# Shaping an antibody around a glutaredoxin tyrosine

A loop tyrosine, beside a helix rich in lysine and arginine, marks this site on a glutaredoxin family protein from a Spirochaetales bacterium. The binder is an antibody Fv. All structures and binding effects here come from prediction, with nothing measured at the bench.

Target sequence: MIDRAYFDRSGATEGDPKVYLYALSDCEHCRAGMAYLDAHRIPYRYVYVDQLPPEVRINFKKEVGRRFYRNLLFPMLELPNGELLFGFEEPIWREKLDLPSL

Starting Fv: VH: QVQLQQSGAELVRPGTSVKVSCKASGYTFTDYAMEWIKQRPGQGLEWIGVIDPENGLKNYNEKFRVKATLTADKSSSTAYMQLSSLTSDDSAVYFCARYDFDYWGQGTLVTVSA VL: DIVMTQAAPSVPVTPGESVSISCRSSKSLLQSDGDNELFWFLQRPGQSPQVLIYRALVRDSGVPDRFSGSGSGTAFTLRISRVEAEDVGVYYCMQALQSPPTFGSGTRLEIK

The predicted pose of the binder on its target:
Amino acid sequence: MIDRAYFDRSGATEGDPKVYLYALSDCEHCRAGMAYLDAHRIPYRYVYVDQLPPEVRINFKKEVGRRFYRNLLFPMLELPNGELLFGFEEPIWREKLDLPSL
Amino acid sequence: QVQLQQSGAELVRPGTSVKVSCKASGYTFTDYAMEWIKQRPGQGLEWIGVIDPENGLKNYNEKFRVKATLTADKSSSTAYMQLSSLTSDDSAVYFCARYDFDYWGQGTLVTVSA
Amino acid sequence: DIVMTQAAPSVPVTPGESVSISCRSSKSLLQSDGDNELFWFLQRPGQSPQVLIYRALVRDSGVPDRFSGSGSGTAFTLRISRVEAEDVGVYYCMQALQSPPTFGSGTRLEIK
């Protein structure tokens, strides 16, 4: 996984991060995921993976790919237990974050 | 030290089957997918498919979907590739390689001869 | 399938000089995260292929810095400076953007 120091951005909600978000800087689904976390007042930090040094990004992709052998789908949400969610899917995020329906 | 040790050369007859093994050591076998690659003289390298040894999920190059069957045995840290209905076109060296192609087995020569 | 083209089947070189090996793809290999999903391998005589360069740019651990990768999109280059006798073999490019991964036909490096 990536050193927490690279998560230099925070969501709209103050406080210790509950989750960590891996995003791309030009990504509609990433913006939707961030908006969802903000709307539910979940504190999080995030990183733009496309803005990382190439070696850091490539090593991260190798680490995640070895566990899941999958195309990386952005955004990725790292839950408190270390589980990764791939892509923004509201029903899955709602269940995994124990959030009410809207 | 990561090592992928493949089974020895095979000389087999057309129409039969062969099973190539790839024994992994030096890492946690279920943490990496295992890739299989074919090399014929003068025809370069062809990707056959991949198996995730944790859950048994597979993805095949369509060209090899009927020809090859990939399996993995967690208890022995060994991946297998079975080739069926062998023809002379199947004569090649076959490699296993760990995801992201960072370690390769030594290769297994399969010769299909009447 | 994405077609990988290595136009030169062989490249002669004098030890100590530099050489470049070219690879082209039939589609852009540029991923949305900014990486090109292009790999370089060396197969020495009688040996298995070994990865040299991940994703166009990053050397594998233990690969000498005289090997470097460049390019983006559909055109890629492997440069080998100060060529040594141990560099003899066949160099393959490979794309891993879409399944199935596909290899170029190889370029043999030959000492003059």

Numbering runs sequentially along each chain, without an antibody scheme. The starting Fv is the first working design.

## 1. Acidic side chains

Heavy-chain E35->H accompanies light-chain D33->T/D35->Y/E37->Y. The heavy-chain glutamate grazes target Y69, while the light-chain acids form salt bridges with target K61, and D35 also with R57. The design ranks far worse and has no reliable pose. Stripping negative charge from opposite a basic patch is a plausible cause.

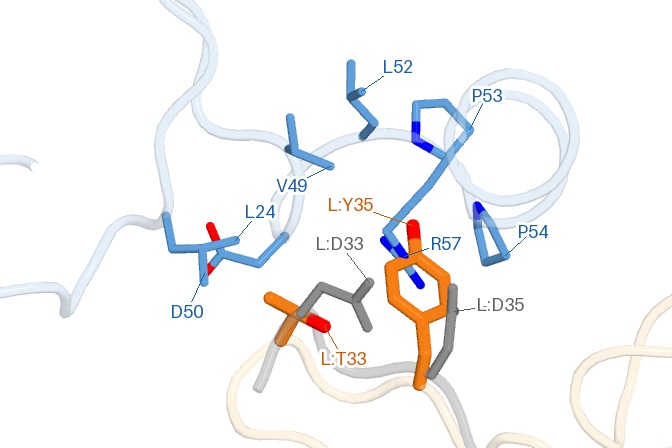
Light-chain D33->T/D35->Y overlaid on the earlier pose near target D50, P54 and R57, with old side chains gray, new ones orange and target residues blue. Only one of the repeated predictions is pictured each time, with dashes for its possible hydrogen bonds; some don't hold up in repeat predictions, and the text doesn't count them.

## 2. Along the basic helix

The changes are heavy-chain D31->F/Y99->L and light-chain D35->N/R55->D. The aspartates pair with target R66 and R57/K61, respectively; Y99 lies against target K62, G65, R66 and Y69, and R55 against I58 and K61. Predicted binding weakens sharply. No convincing complex forms, perhaps because salt bridges and a central ring vanish together.

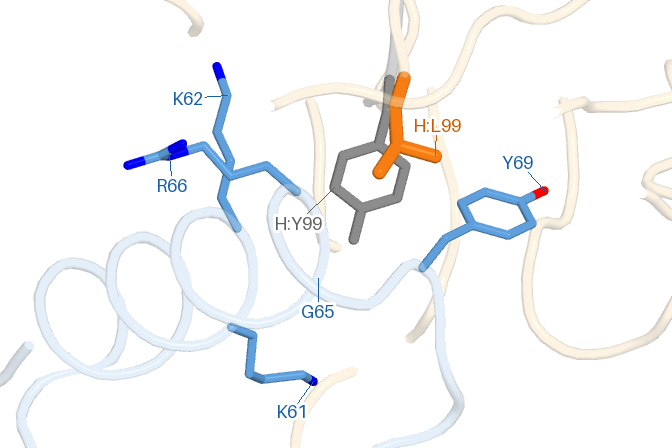
Heavy-chain Y99->L overlaid on the earlier pose beside target K62, G65, R66 and Y69.

## 3. The centre of the interface

Heavy-chain A33->P/Y99->F joins light-chain Y54->W/A96->R. A33 touches target Y69, Y99 spans target K62 to Y69, Y54 hydrogen-bonds to target K62, and A96 has no steady partner. This is a far better predicted binder and becomes the working design.

Heavy-chain P33 reaches both target R66 and Y69, F99 covers G65, R66 and Y69, and D31 gains a backbone hydrogen bond to R66. Light-chain W54 rests on target K62, and R96 brushes N71. Broader nonpolar packing may outweigh the lost polar contacts, including heavy-chain D102's salt bridge to target K62, but no change is isolated.

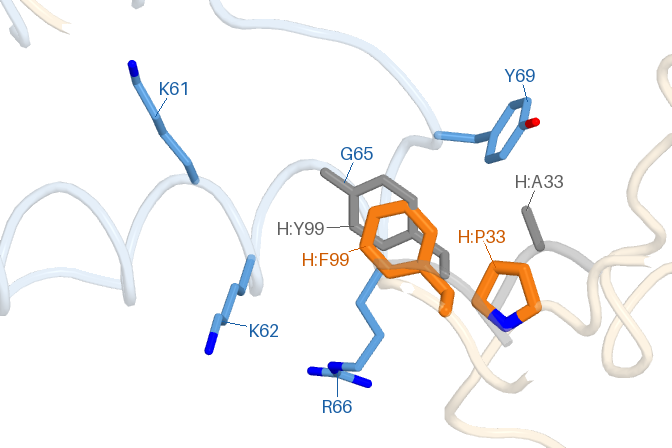
Heavy-chain A33->P/Y99->F beside target G65, R66 and Y69.

## 4. CDR-H1 and CDR-L2

Heavy-chain Y32->P/P33->D comes with light-chain R55->F/V58->P. The old heavy-chain pair contacts target R66, P33 also Y69; the light-chain pair contacts target I58, R55 also K61. The design ranks worse. Its pose shifts, heavy-chain D33 finds no steady partner, and several contacts with target R66 and Y69 disappear, probably outweighing relief of the like-charge pairing at K61.

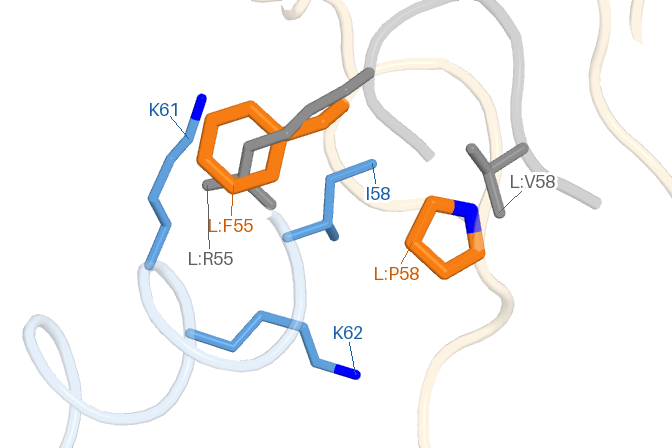
Light-chain R55->F/V58->P near target I58 and K61.

## 5. Two rings and CDR-L1

This design carries heavy-chain Y32->W/F99->M and light-chain S32->N/D33->E. Both old rings contact target R66, S32 skims target L24 and F74, and D33 pairs with target K61. The set is expected to hurt badly, and the pose is uncertain. Charge is conserved, so shape may be the problem.

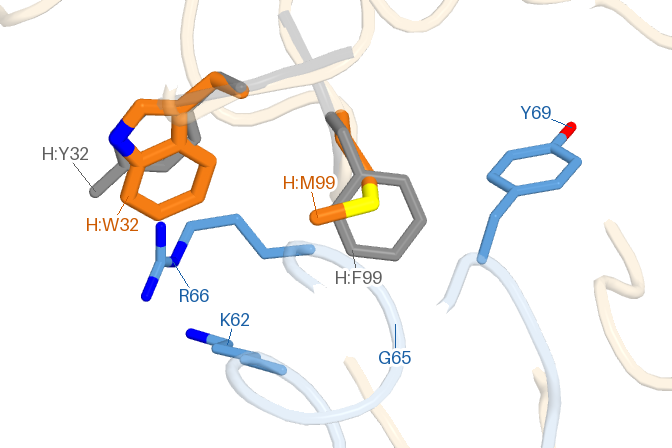
Heavy-chain Y32->W/F99->M overlaid on the earlier pose near target G65, R66 and Y69.

## 6. Heavy-chain position 52

Heavy-chain D52->L alone replaces an aspartate with no steady target contact. It is predicted to strengthen binding and enters the working design. The leucine packs against target Y69, as heavy-chain E35 now does too. A medium-sized hydrophobic side chain likely suits the ring's surface better than an unpaired charge.

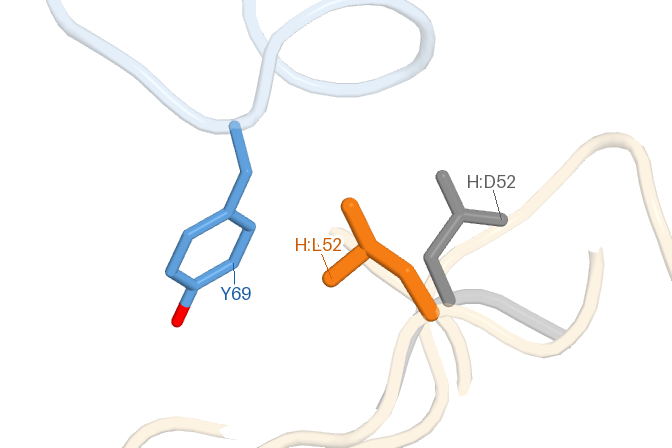
Heavy-chain D52->L beside target Y69.

## 7. Heavy-chain position 31

Heavy-chain D31->N alters a residue with a backbone hydrogen bond to target R66. The design ranks about the same and is not kept. Asparagine retains the bond, suggesting that the charge is dispensable here.

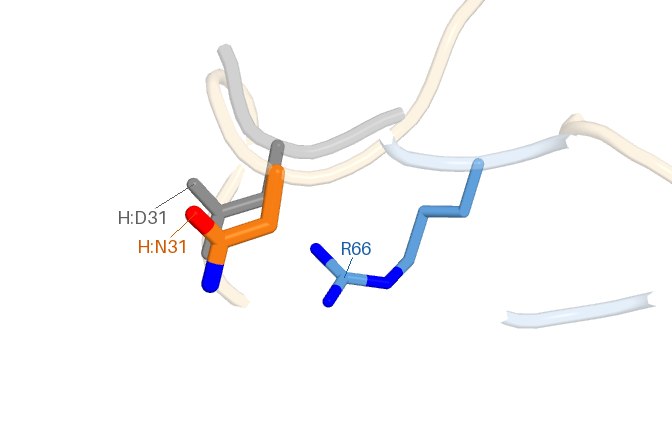
Heavy-chain D31->N beside target R66.

## 8. Around the target tyrosine

Heavy-chain Y32->W/E35->D/V50->W is paired with light-chain Q31->L. Y32 contacts target R66, E35 hydrogen-bonds to target Y69, V50 packs on that ring, and Q31 grazes target N71. The result is a much poorer predicted binder with no dependable pose. The tryptophans may crowd the site, and aspartate may fall short of the tyrosine.

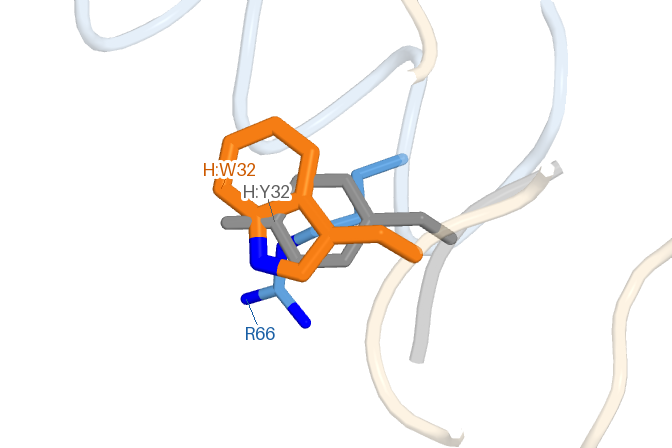
Heavy-chain Y32->W near target R66.

## 9. CDR-H2 and both positions 31

Here heavy-chain D31->T/V50->T/L52->K accompanies light-chain Q31->L. D31 bonds to target R66, V50 and L52 flank target Y69, and Q31 brushes target N71. The design is inferior by the score. Both threonines keep the old contacts, but heavy-chain K52 leaves target Y69 to hydrogen-bond with the R67 backbone, apparently a poor trade for hydrophobic cover.

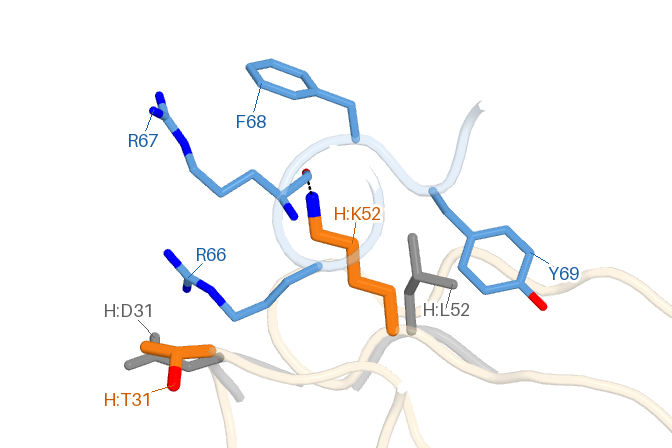
Heavy-chain D31->T/L52->K near target R66, R67 and Y69.

## 10. Packing and polar contacts

The changes are heavy-chain P33->K/F99->A and light-chain D33->S/L97->M. P33 and F99 pack against target R66 and Y69, D33 pairs with target K61, and L97 has a backbone hydrogen bond to target N71. Binding is predicted to weaken greatly, with no trustworthy pose. Alanine probably leaves a cavity, while lysine adds charge near an arginine.

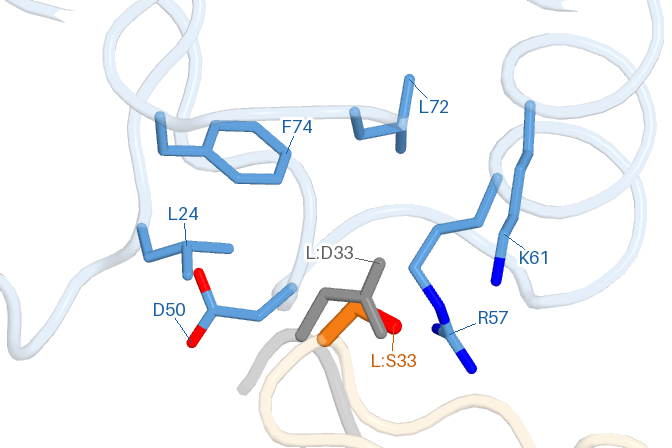
Light-chain D33->S near target R57, K61 and F74.

## 11. Aromatics and CDR-L3

Heavy-chain F99->Y joins light-chain S32->A/W54->Y/R96->L. F99 and W54 contact target K62, S32 skims target L24 and F74, and R96 by now hydrogen-bonds to target Y69. This ranks worse. Heavy-chain Y99 keeps the same partners, but light-chain Y54 only grazes the helix and L96 loses the hydrogen bond, so those two are the likelier costs.

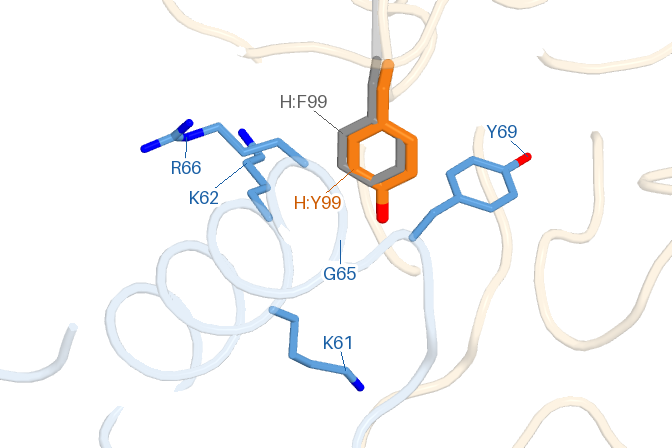
Heavy-chain F99->Y beside target K62, G65, R66 and Y69.

## 12. CDR-H1 with light-chain loops

Heavy-chain D31->L/P33->T comes with light-chain D33->A/L97->F. The old heavy-chain residues engage target R66, while D33 pairs with target K61 and L97 bonds to target N71. The combination is expected to hurt severely. No pose is reliable; losing the salt bridge and the proline's packing may both contribute.

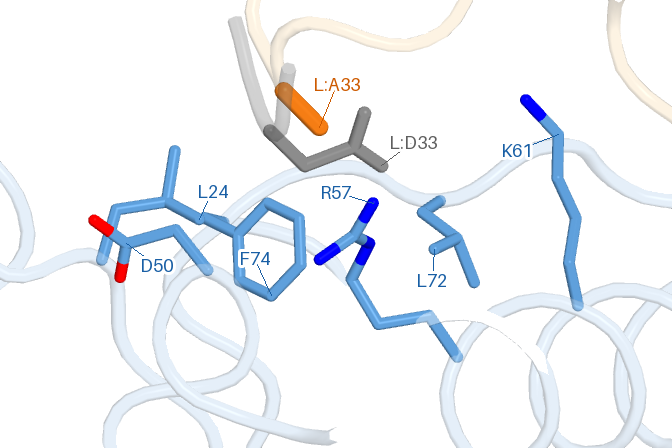
Light-chain D33->A near target R57 and K61.

## 13. Tyrosine neighbours and an aspartate

This design combines heavy-chain V50->Q/F99->Y with light-chain D33->F/R96->H. V50, F99 and R96 all meet target Y69, and D33 meets target R57, K61 and F74. It is far inferior by the score and lacks a settled pose. Plausibly, both the tyrosine's surroundings and the charge pairing suffer.

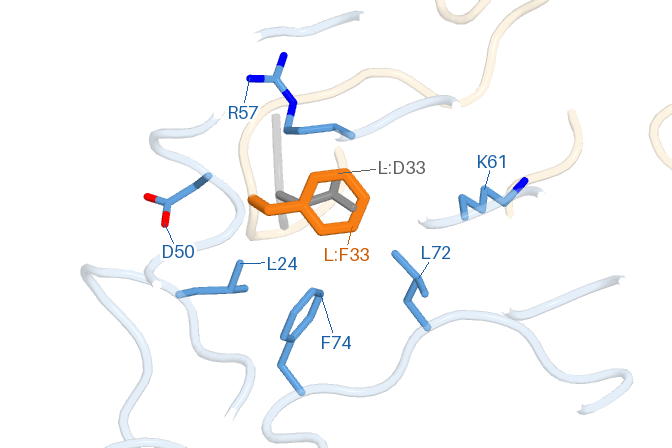
Light-chain D33->F near target R57, K61 and F74.

## 14. Both positions 33

Heavy-chain Y32->R/P33->I accompanies light-chain D33->Q/R96->Y. Y32 and P33 lie on target R66, D33 pairs with target K61, and R96 bonds to target Y69. Predicted binding is far poorer, with the placement unresolved. An added arginine and a lost acid would both disfavor this basic surface.

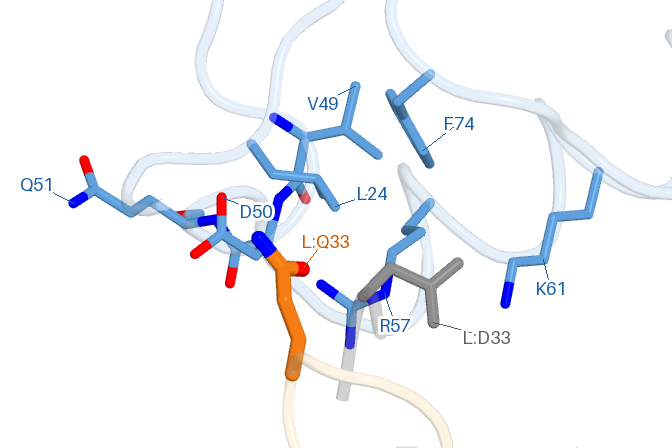
Light-chain D33->Q overlaid on the earlier pose near target D50, R57 and K61.

## 15. Heavy-chain loops and CDR-L3

Heavy-chain D31->V/E35->Q/L52->W joins light-chain L97->Y. D31 and L97 have backbone hydrogen bonds to target R66 and N71, respectively, while E35 and L52 contact target Y69. The design ranks far worse and yields no credible pose. Excess bulk is possible, though no contacts are available to explain the result.

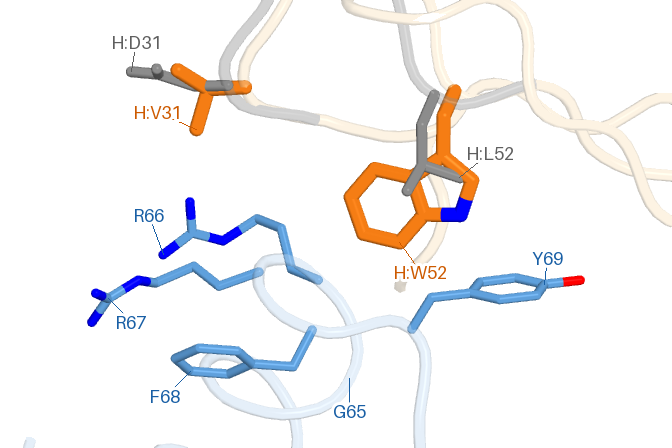
Heavy-chain D31->V/L52->W near target R66 and Y69.

## 16. Charge in CDR-L1

Heavy-chain D31->N comes with light-chain Q31->E/S32->A/E37->G. D31 bonds to target R66, Q31 and S32 lightly touch target loops, and E37 pairs with target K61. The set is expected to help and becomes the working design.

Light-chain E31 takes over the salt bridge to target K61, G37 makes no steady contact, and A32 grazes target L24. Since the heavy-chain change was neutral alone, the light-chain changes probably supply the gain, perhaps by placing the acid better.

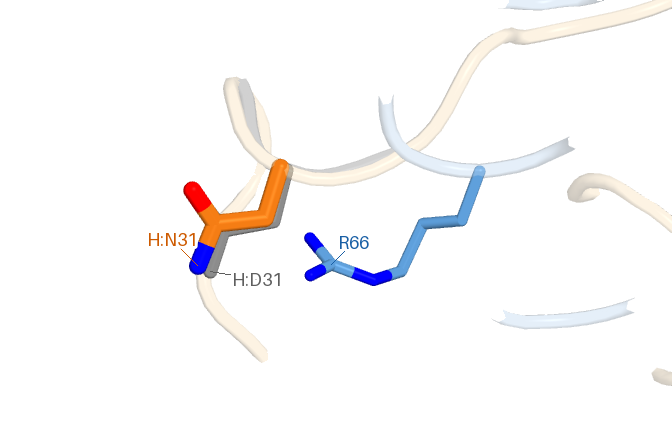
Heavy-chain D31->N beside target R66.

## 17. Both sides of the site

Heavy-chain N31->D/P33->E is paired with light-chain D35->L/W54->P. N31 and P33 engage target R66, P33 also Y69; D35 pairs with target R57 and K61, and W54 covers target I58 and K62. This is a much poorer predicted binder.

Heavy-chain D31 gains a salt bridge to target R66, but E33 has no steady partner, and E35 and V50 lose target Y69. Light-chain L35 packs without salt bridges, and P54 only brushes target I58. These combined losses likely explain the drop.

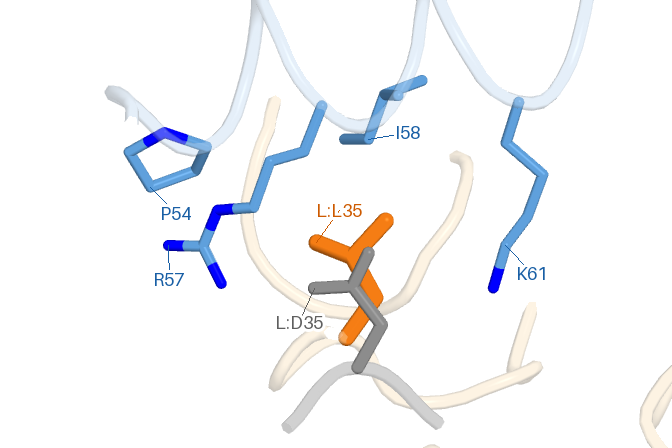
Light-chain D35->L near target R57, I58 and K61.

## What the target wants

Design 16 is the best overall, carrying the changes from designs 3 and 6. It ranks far better than the start and has a confidently predicted interface.

Final Fv: VH: QVQLQQSGAELVRPGTSVKVSCKASGYTFTNYPMEWIKQRPGQGLEWIGVILPENGLKNYNEKFRVKATLTADKSSSTAYMQLSSLTSDDSAVYFCARFDFDYWGQGTLVTVSA VL: DIVMTQAAPSVPVTPGESVSISCRSSKSLLEADGDNGLFWFLQRPGQSPQVLIWRALVRDSGVPDRFSGSGSGTAFTLRISRVEAEDVGVYYCMQRLQSPPTFGSGTRLEIK

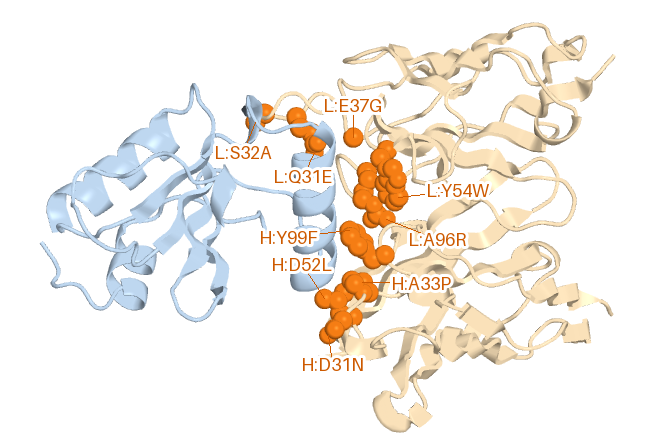
The final complex, with the target pale blue, the binder pale orange and side chains that differ from the start as orange spheres.

The predictions favor enclosing target Y69 with nonpolar heavy-chain P33, V50, L52 and F99, plus hydrogen bonds from heavy-chain E35 and light-chain R96. Of these, only the leucine's benefit is isolated. Target R66 takes packing from heavy-chain Y32, P33 and F99 and a backbone bond from position 31, where aspartate and asparagine serve about equally. Light-chain W54 gives target I58 and K62 a broad aromatic face.

Target R57 and K61 favor acids, supplied by light-chain E31, D33 and D35. Every design replacing light-chain D33 or D35 ranks far worse, though always alongside other changes. With the same caveat, the predictions argue against charge at heavy-chain 33, a nonaromatic residue at heavy-chain 99, and tryptophan at heavy-chain 32, 50 or 52.